The binder covered a largely hydrophobic patch of strands and neighbouring loops, rich in methionines and aromatic rings, on a glyoxalase/fosfomycin resistance/dioxygenase domain-containing protein. Every structure and binding effect described here was computed, not measured.

Target: MQHLSNWIEIPVKDLPRAKKFYAQLFKAEFFDMKMGPLQYALFPTKDQYNSGALVQGDGYEPAQNGLLVYLNGGDDLNDILKQVKKSGGKVVMDKTFMGEEAGHVGIFIDTEGNRLGLQSMK

Starting nanobody: QVQLVESGGGMVQPGGSLRLSCAASGFTISTYNLSWVRRAPGKGPEWVSTILYDGGTKNYADSVKGRFTISRDNAKNTLYLQMNSLKPEDTALYYCAAFGASFRYMHWGQGTQVTVSS

Predicted structure:
Amino acid sequence: MQHLSNWIEIPVKDLPRAKKFYAQLFKAEFFDMKMGPLQYALFPTKDQYNSGALVQGDGYEPAQNGLLVYLNGGDDLNDILKQVKKSGGKVVMDKTFMGEEAGHVGIFIDTEGNRLGLQSMK
Amino acid sequence: QVQLVESGGGMVQPGGSLRLSCAASGFTISTYNLSWVRRAPGKGPEWVSTILYDGGTKNYADSVKGRFTISRDNAKNTLYLQMNSLKPEDTALYYCAAFGASFRYMHWGQGTQVTVSS
Repeated sequence: MQHLSNWIEIPVKDLPRAKKFYAQLFKAEFFDMKMGPLQYALFPTKDQYNSGALVQGDGYEPAQNGLLVYLNGGDDLNDILKQVKKSGGKVVMDKTFMGEEAGHVGIFIDTEGNRLGLQSMK
Repeated sequence: QVQLVESGGGMVQPGGSLRLSCAASGFTISTYNLSWVRRAPGKGPEWVSTILYDGGTKNYADSVKGRFTISRDNAKNTLYLQMNSLKPEDTALYYCAAFGASFRYMHWGQGTQVTVSS
């Protein structure tokens, strides 16, 4: 195992709203599916849909507290933070330098009420 | 050597029926959720149906509900899709997919072509 995370699920209350928000942030074209009572929208990767999903259903409640996941901020996470503001989210930590090895981080609240981080080297 | 092999595709007239099979090898399907996915020419993947490992919980896309039936036979290590009342819009390459305990292990077959035309 080279990384701690194998799969990430982001709980949502309104899947169409969340899909629009995250598509604008990451330019993602989601793969939708149902899995029993749960609704999934899978994030694309280069070859597959194997990194994570937006999930709506019982047991999936957005929250600002608890676990904090730092998502891939691309070349410069500030481009994503600007889009957060335009897309109805809220920036709660502007781009902040954390050192040469850690790069930069930022934190936002999505349209569902989740708190998520971003990290990029530039 | 995980492998999924779809079969049963072909050419059929509108209103016809086909039964697709997906044979798994290199793993047992009994603990996997299984899905059918299709890709029409020039389009991205479209989810068709899911059957959970419990064998009783099934989901269908609205476009196929009432016409398609998903099933599994764990003893034969095989997933099925019964397709009735086929329409030209159902023309696509049909893949099966298996999801283990982690969705990271999404395995796909090579696909089987279904063509619905007069």

Numbering runs sequentially along each chain, not by an antibody scheme. At the start, the binder's framework residues V37, P45 and W47 gathered around target F31. Binder N33, L52 and F99 lay against target M35, while T50 and N59 in CDR2 hydrogen-bonded to the target backbone at K34 and G36, respectively. From CDR3, F103 reached target W7 and M106 reached target L42.

## Candidate 1: positions 59 and 99

Following N to R at position 59 and F to P at position 99, the complex was predicted to be far less stable than the starting one. No reliable binding mode emerged. Arginine may have broken the hydrogen bond to target G36, or proline may have distorted the base of CDR3.

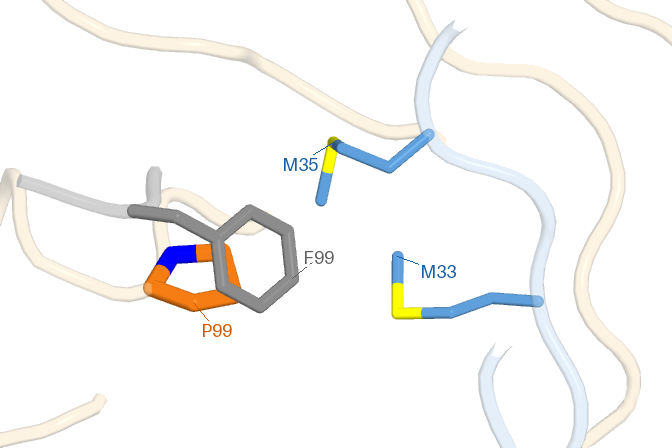
F to P at position 99, laid onto the earlier pose, with the old side chain gray, the new one orange and target M33 and M35 blue. Each close-up shows one of several predicted models, with close polar atoms joined by dashes; only those that persist from model to model count as bonds in the text.

## Candidate 2: positions 35 and 104

In the variant with S to V at position 35 and R to K at position 104, predicted binding was far stronger than at the start. Where arginine had only grazed target N6, lysine lay against it and made a hydrogen bond. Valine brushed target M33 and M35, plausibly suiting them better than polar serine, and binder F103 gained contact with M33. Both changes were carried forward.

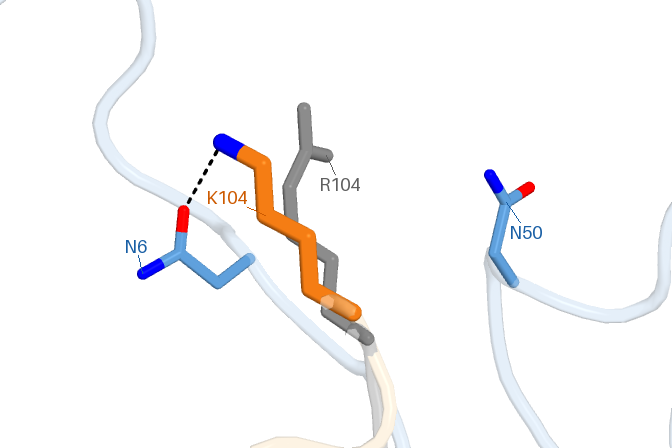
R to K at position 104, beside target N6 and N50.

## Candidate 3: positions 102 and 104

With S to M at position 102 and K to Y at position 104, the binder was predicted to roughly match the best design so far. Tyrosine gave up the hydrogen bond to target N6 but rested on both N6 and W7, perhaps an even trade. Methionine only skimmed W7. Neither change was kept.

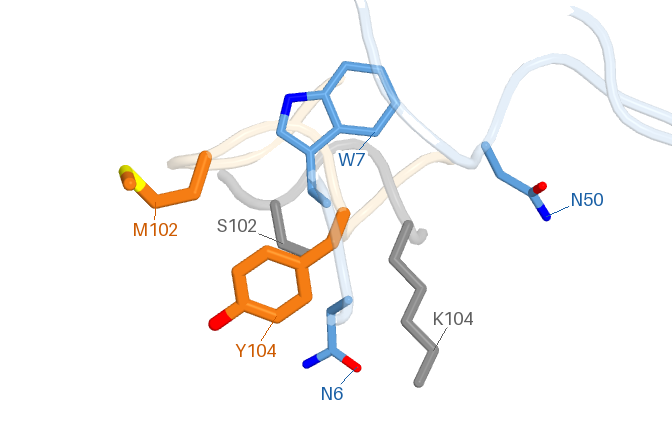
K to Y at position 104 and S to M at position 102, near target N6, W7 and N50.

## Candidate 4: positions 50, 99, 102 and 103

With T to Q at position 50, F to Y at position 99, S to Y at position 102 and F to M at position 103, computed binding came out far weaker than for the best design so far. The binder could not be placed with confidence. Its hydrogen bond to target K34 and its ring contacts with target W7, M33 and M35 were all at stake, so no single change can be blamed.

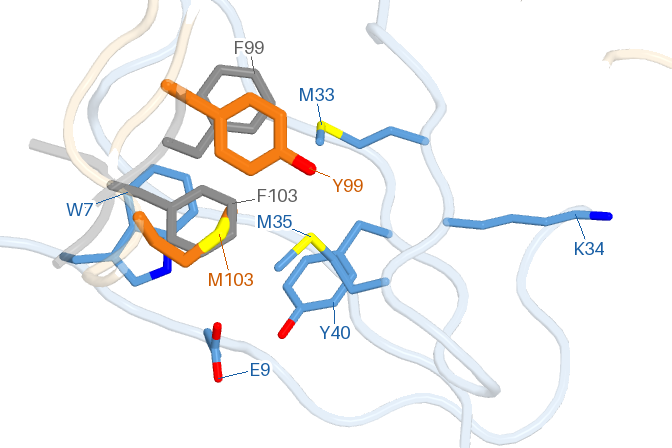
F to M at position 103 and F to Y at position 99, among target W7, M33, M35 and Y40.

## Candidate 5: positions 50 and 52

Set against the best design so far, the variant with T to D at position 50 and L to V at position 52 was predicted to bind far more weakly. Its placement was uncertain. Both original residues had lain on target M35, which a carboxylate and a shorter side chain would probably cover poorly.

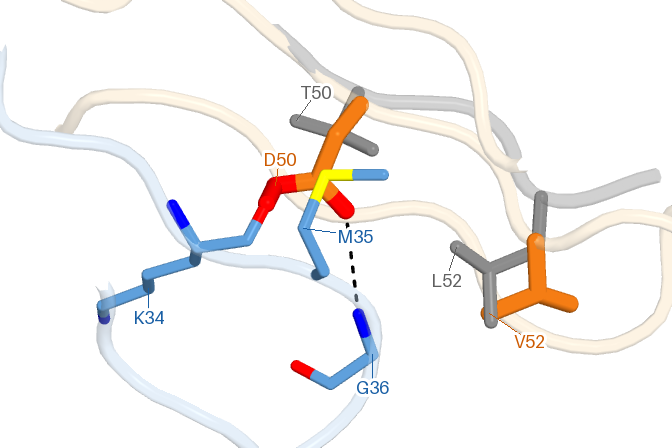
T to D at position 50 and L to V at position 52, along target K34, M35 and G36.

## Candidate 6: positions 99 and 104

Following F to I at position 99 and K to W at position 104, the modelled complex was about as stable as that of the best design so far. Isoleucine still contacted target M33 and M35, suggesting that no ring was needed there. Tryptophan, like tyrosine earlier, exchanged the hydrogen bond to target N6 for contact with W7. The changes were not kept.

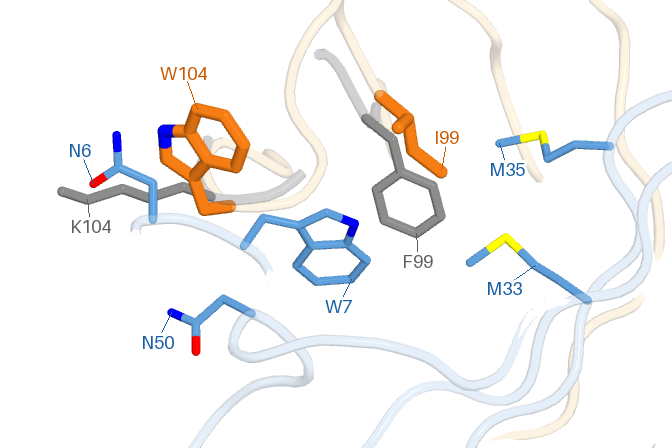
F to I at position 99 and K to W at position 104, with target N6, W7, M33 and M35.

## Candidate 7: positions 99 and 102

In the variant with F to R at position 99 and S to K at position 102, predicted binding was far weaker than in the best design so far. There was no dependable structure to inspect, but a charge beside target M33 and M35 would probably be costly to bury.

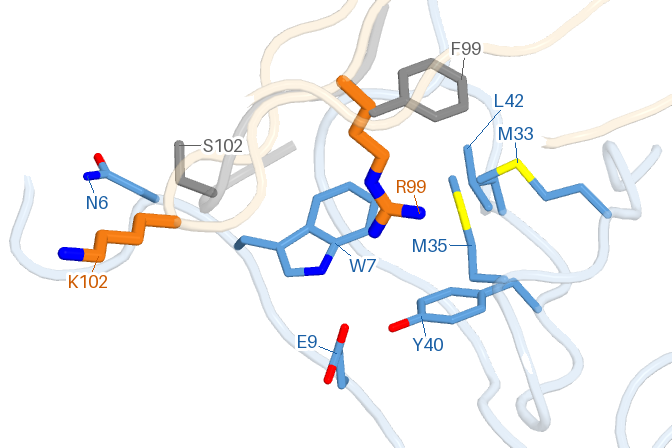
F to R at position 99 and S to K at position 102, laid onto the earlier pose near target W7, E9, M33 and M35.

## Candidate 8: positions 99, 102, 103 and 104

With F to T at position 99, S to T at position 102, F to P at position 103 and K to R at position 104, the binder was predicted to outperform the best design so far. Proline kept the contacts with target W7, M33 and Y40, and reached L42 in place of M35. Arginine hydrogen-bonded to the backbone of target N6 and leaned on W7, while both threonines touched the target only lightly. The loop may have fitted better as a whole, and all four changes were carried forward.

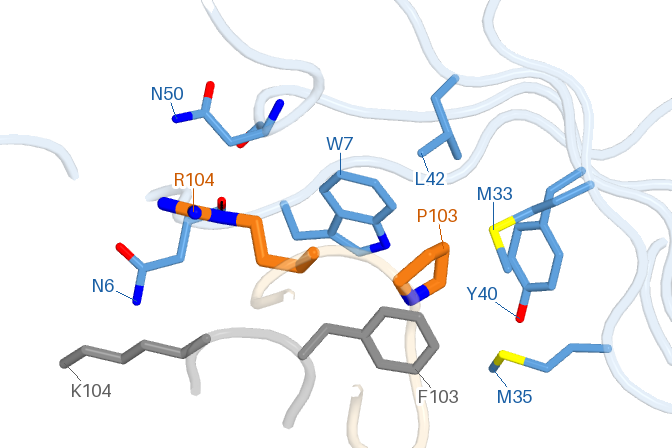
F to P at position 103 and K to R at position 104, with the old binder laid onto the new pose near target N6, W7, Y40 and L42.

## Candidate 9: positions 35, 102, 103 and 104

With V to S at position 35, T to P at position 102, P to F at position 103 and R to P at position 104, computed binding came out far weaker than for the best design so far. Serine loosened the contact with target M33, and position 103 let go of target M33, Y40 and L42. Position 104 lost its bond to target N6. A new backbone hydrogen bond from P102 to target W7 apparently could not compensate.

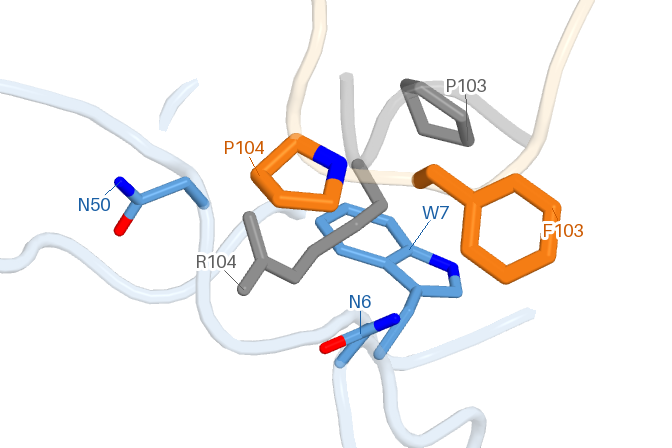
P to F at position 103 and R to P at position 104, with the old binder laid onto the new pose near target N6, W7 and N50.

## Candidate 10: positions 57 and 59

Compared with the best design so far, the variant with T to N at position 57 and N to F at position 59 was predicted to bind far more weakly. It found no convincing orientation. Binder T57 had been peripheral, so suspicion falls on position 59, where a phenyl ring cannot replace the amide's hydrogen bond to target G36.

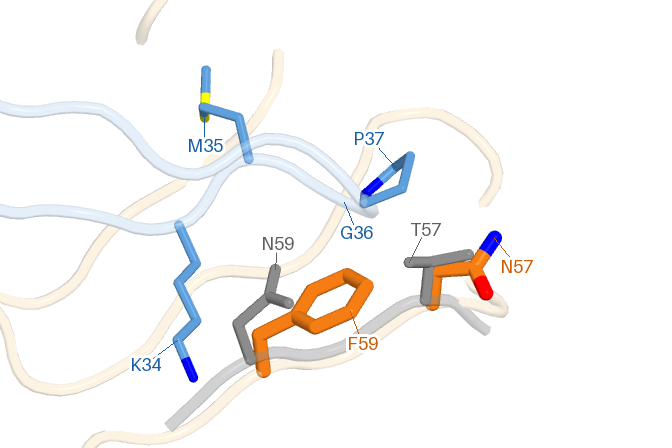
N to F at position 59 and T to N at position 57, beside target K34 through P37.

## Candidate 11: positions 59 and 105

Following N to G at position 59 and Y to F at position 105, the modelled complex was far less stable than that of the best design so far. Glycine lost hold of target K34 and G36, and binder T50 and L52 slipped off target M35 and G36, respectively. F105 merely grazed target N6. This suggests that N59 helped seat CDR2.

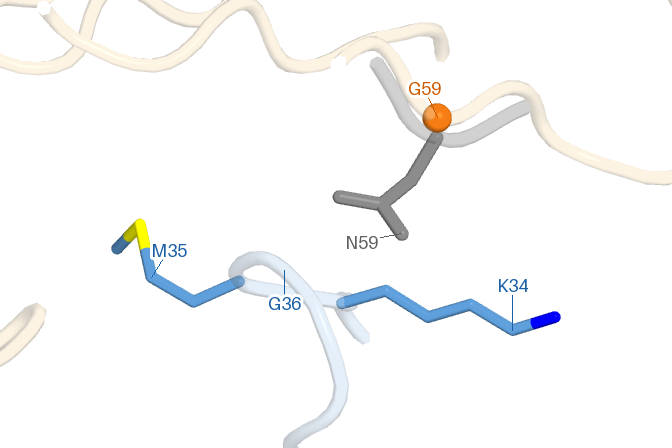
N to G at position 59, beside target K34, M35 and G36.

## Candidate 12: positions 52, 104 and 105

In the variant with L to D at position 52, R to K at position 104 and Y to D at position 105, predicted binding was far weaker than in the best design so far. Leucine had covered target M35 and G36, whereas D52 made no lasting contact, as might be expected of a charge facing a nonpolar surface. Binder N59 also eased away from G36. Lysine lay on target N6 and W7 without the hydrogen bond, and D105 hardly reached target N50.

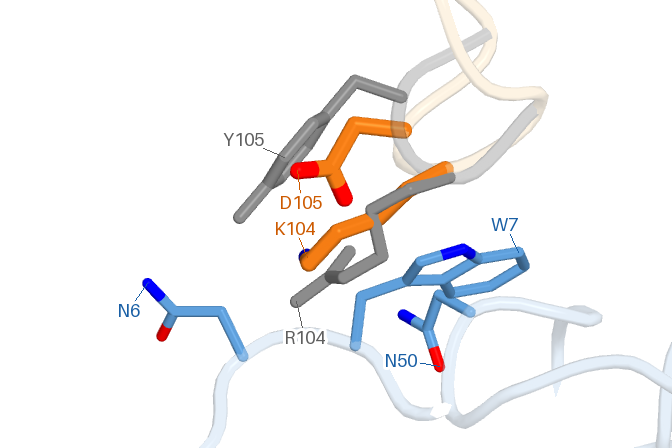
R to K at position 104 and Y to D at position 105, near target N6, W7 and N50.

## Candidate 13: positions 59, 104 and 106

With N to L at position 59, R to V at position 104 and M to Y at position 106, the binder was predicted to fall far short of the best design so far. Its position on the target was unresolved. Neither leucine nor valine has a hydrogen-bonding side chain, so the links to target G36 and N6 may both have gone.

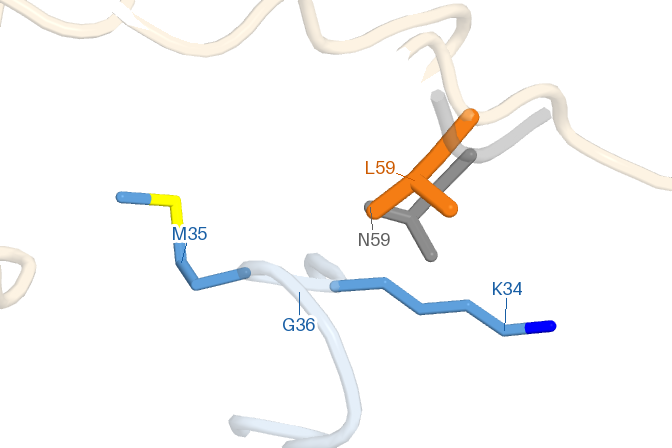
N to L at position 59, beside target K34, M35 and G36.

## Candidate 14: positions 104, 105 and 106

With R to K at position 104, Y to F at position 105 and M to L at position 106, computed binding came out stronger than for the best design so far. Tyrosine had made no lasting contact, but F105 settled against target F31, M33 and L42, its backbone hydrogen-bonding to target N50. Lysine kept the contacts with target N6 and W7 and added N50, while binder L52 left target G36.

L106 gave up methionine's light touch on target F31 and L42. That may have made room for the ring, which had not reached this patch in candidate 11. All three changes were carried forward.

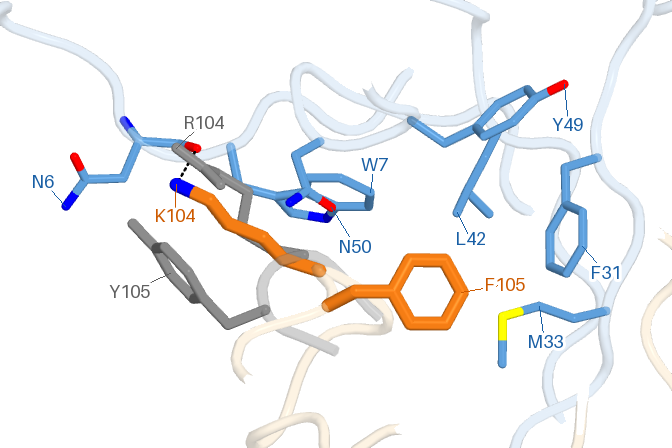
R to K at position 104 and Y to F at position 105, with target N6, W7, F31, M33, L42 and N50.

## Candidate 15: positions 50 and 101

Against the best design so far, the variant with T to N at position 50 and A to S at position 101 was predicted to bind more weakly. Asparagine preserved the hydrogen bond to target K34, but binder positions 50 and 52 both lost their packing against target M35. Position 101 stayed marginal. Threonine's methyl group therefore probably mattered alongside its hydroxyl.

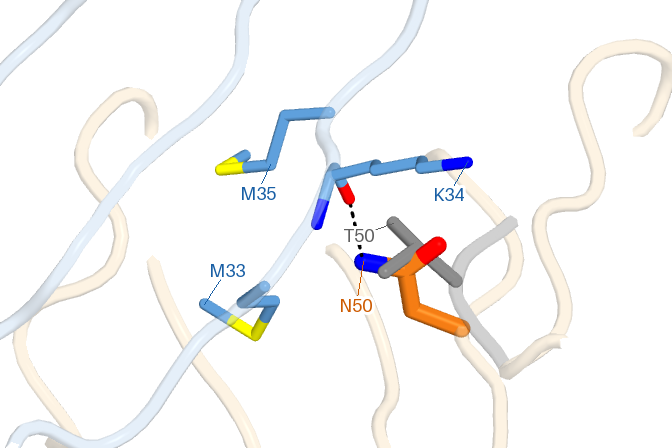
T to N at position 50, beside target M33, K34 and M35.

## Candidate 16: positions 103 and 105

Following P to F at position 103 and F to R at position 105, the modelled complex was far less stable than that of the best design so far. F103 touched the same residues as proline had. Arginine, the likelier cause, abandoned the hydrophobic patch for target Q48. Binder V35 and P45 also lost contact with target M33 and Y49, respectively, and K104 lost its bond to the backbone of target N6.

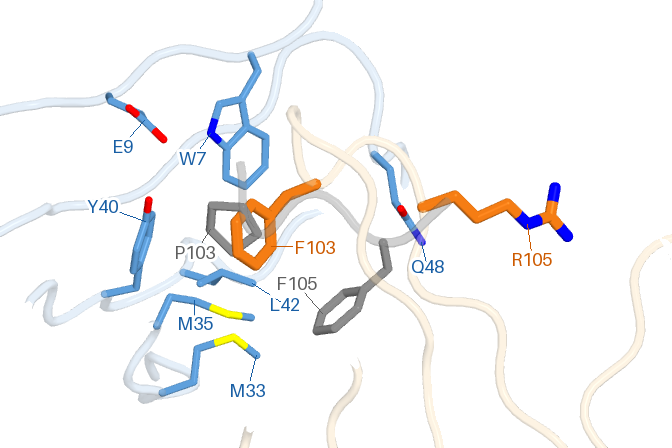
P to F at position 103 and F to R at position 105, with target W7, M33, Y40, L42 and Q48.

## Candidate 17: positions 33, 103 and 105

In the variant with N to R at position 33, P to L at position 103 and F to Y at position 105, predicted binding was far weaker than in the best design so far. Without a trustworthy structure, contacts cannot explain the loss. A bulky charge beside target M35, a looser CDR3 or a hydroxyl near target F31 could each have contributed.

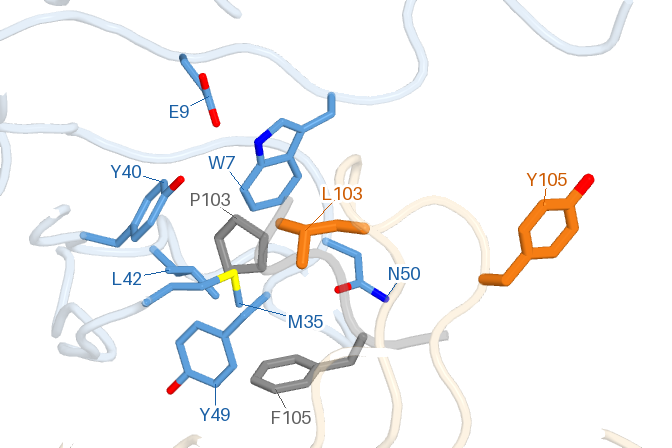
P to L at position 103 and F to Y at position 105, laid onto the earlier pose near target W7, Y40, L42 and N50.

## Candidate 18: positions 59, 104 and 105

With N to Y at position 59, K to Q at position 104 and F to L at position 105, the binder was predicted to do far worse than the best design so far. Tyrosine still touched target K34 and G36, but CDR2 lost its hydrogen bonds to both. Glutamine bonded to the target backbone at N50 instead of N6, and leucine reached only target F31. Both loops appear to have lost grip.

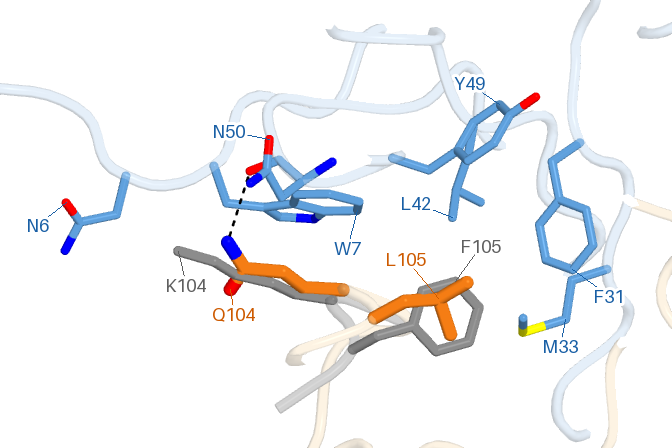
F to L at position 105 and K to Q at position 104, with target N6, W7, F31, M33, L42 and N50.

## The final design

The best design overall was candidate 14, predicted to bind far better than the start. It carried V35, T99, T102, P103, K104, F105 and L106.

Final sequence: QVQLVESGGGMVQPGGSLRLSCAASGFTISTYNLVWVRRAPGKGPEWVSTILYDGGTKNYADSVKGRFTISRDNAKNTLYLQMNSLKPEDTALYYCAATGATPKFLHWGQGTQVTVSS

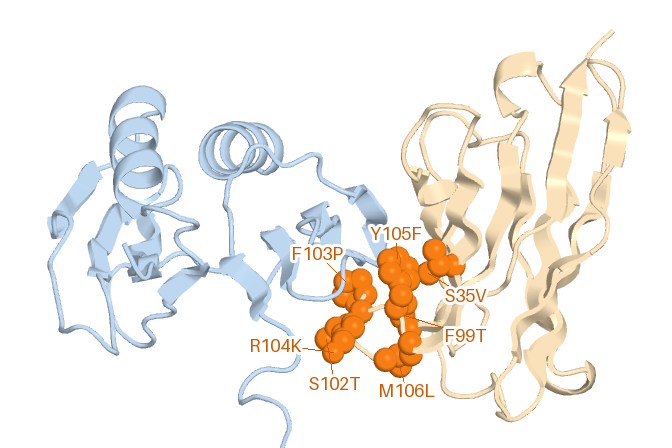
The final complex, with the target pale blue, the binder pale orange and the side chains that differ from the start as orange spheres.

## What this target wants

The predictions favored nonpolar cover over target F31, M33, M35 and L42, edged by hydrogen bonds to the target backbone. In CDR2, that meant a small side chain that both bonds and packs at position 50 (threonine), a hydrophobic one at 52 (leucine) and a short amide at 59 (asparagine). Binder N33 and V35 lay on the target methionines, and framework V37, P45 and W47, never varied, surrounded target F31.

In CDR3, the favored combination put proline at 103 among target W7, Y40 and the methionines, and phenylalanine at 105 against target F31, M33 and L42, followed by leucine. Position 104 suited lysine or arginine spanning target N6 and W7, with aromatic residues tolerated. Position 99 accepted phenylalanine, isoleucine or threonine.

The predictions argued against replacing binder N59 or T50, and against charges facing the hydrophobic surface from binder positions 33, 50, 52, 99 or 105. Because every candidate combined changes, these single-position preferences remain inferences.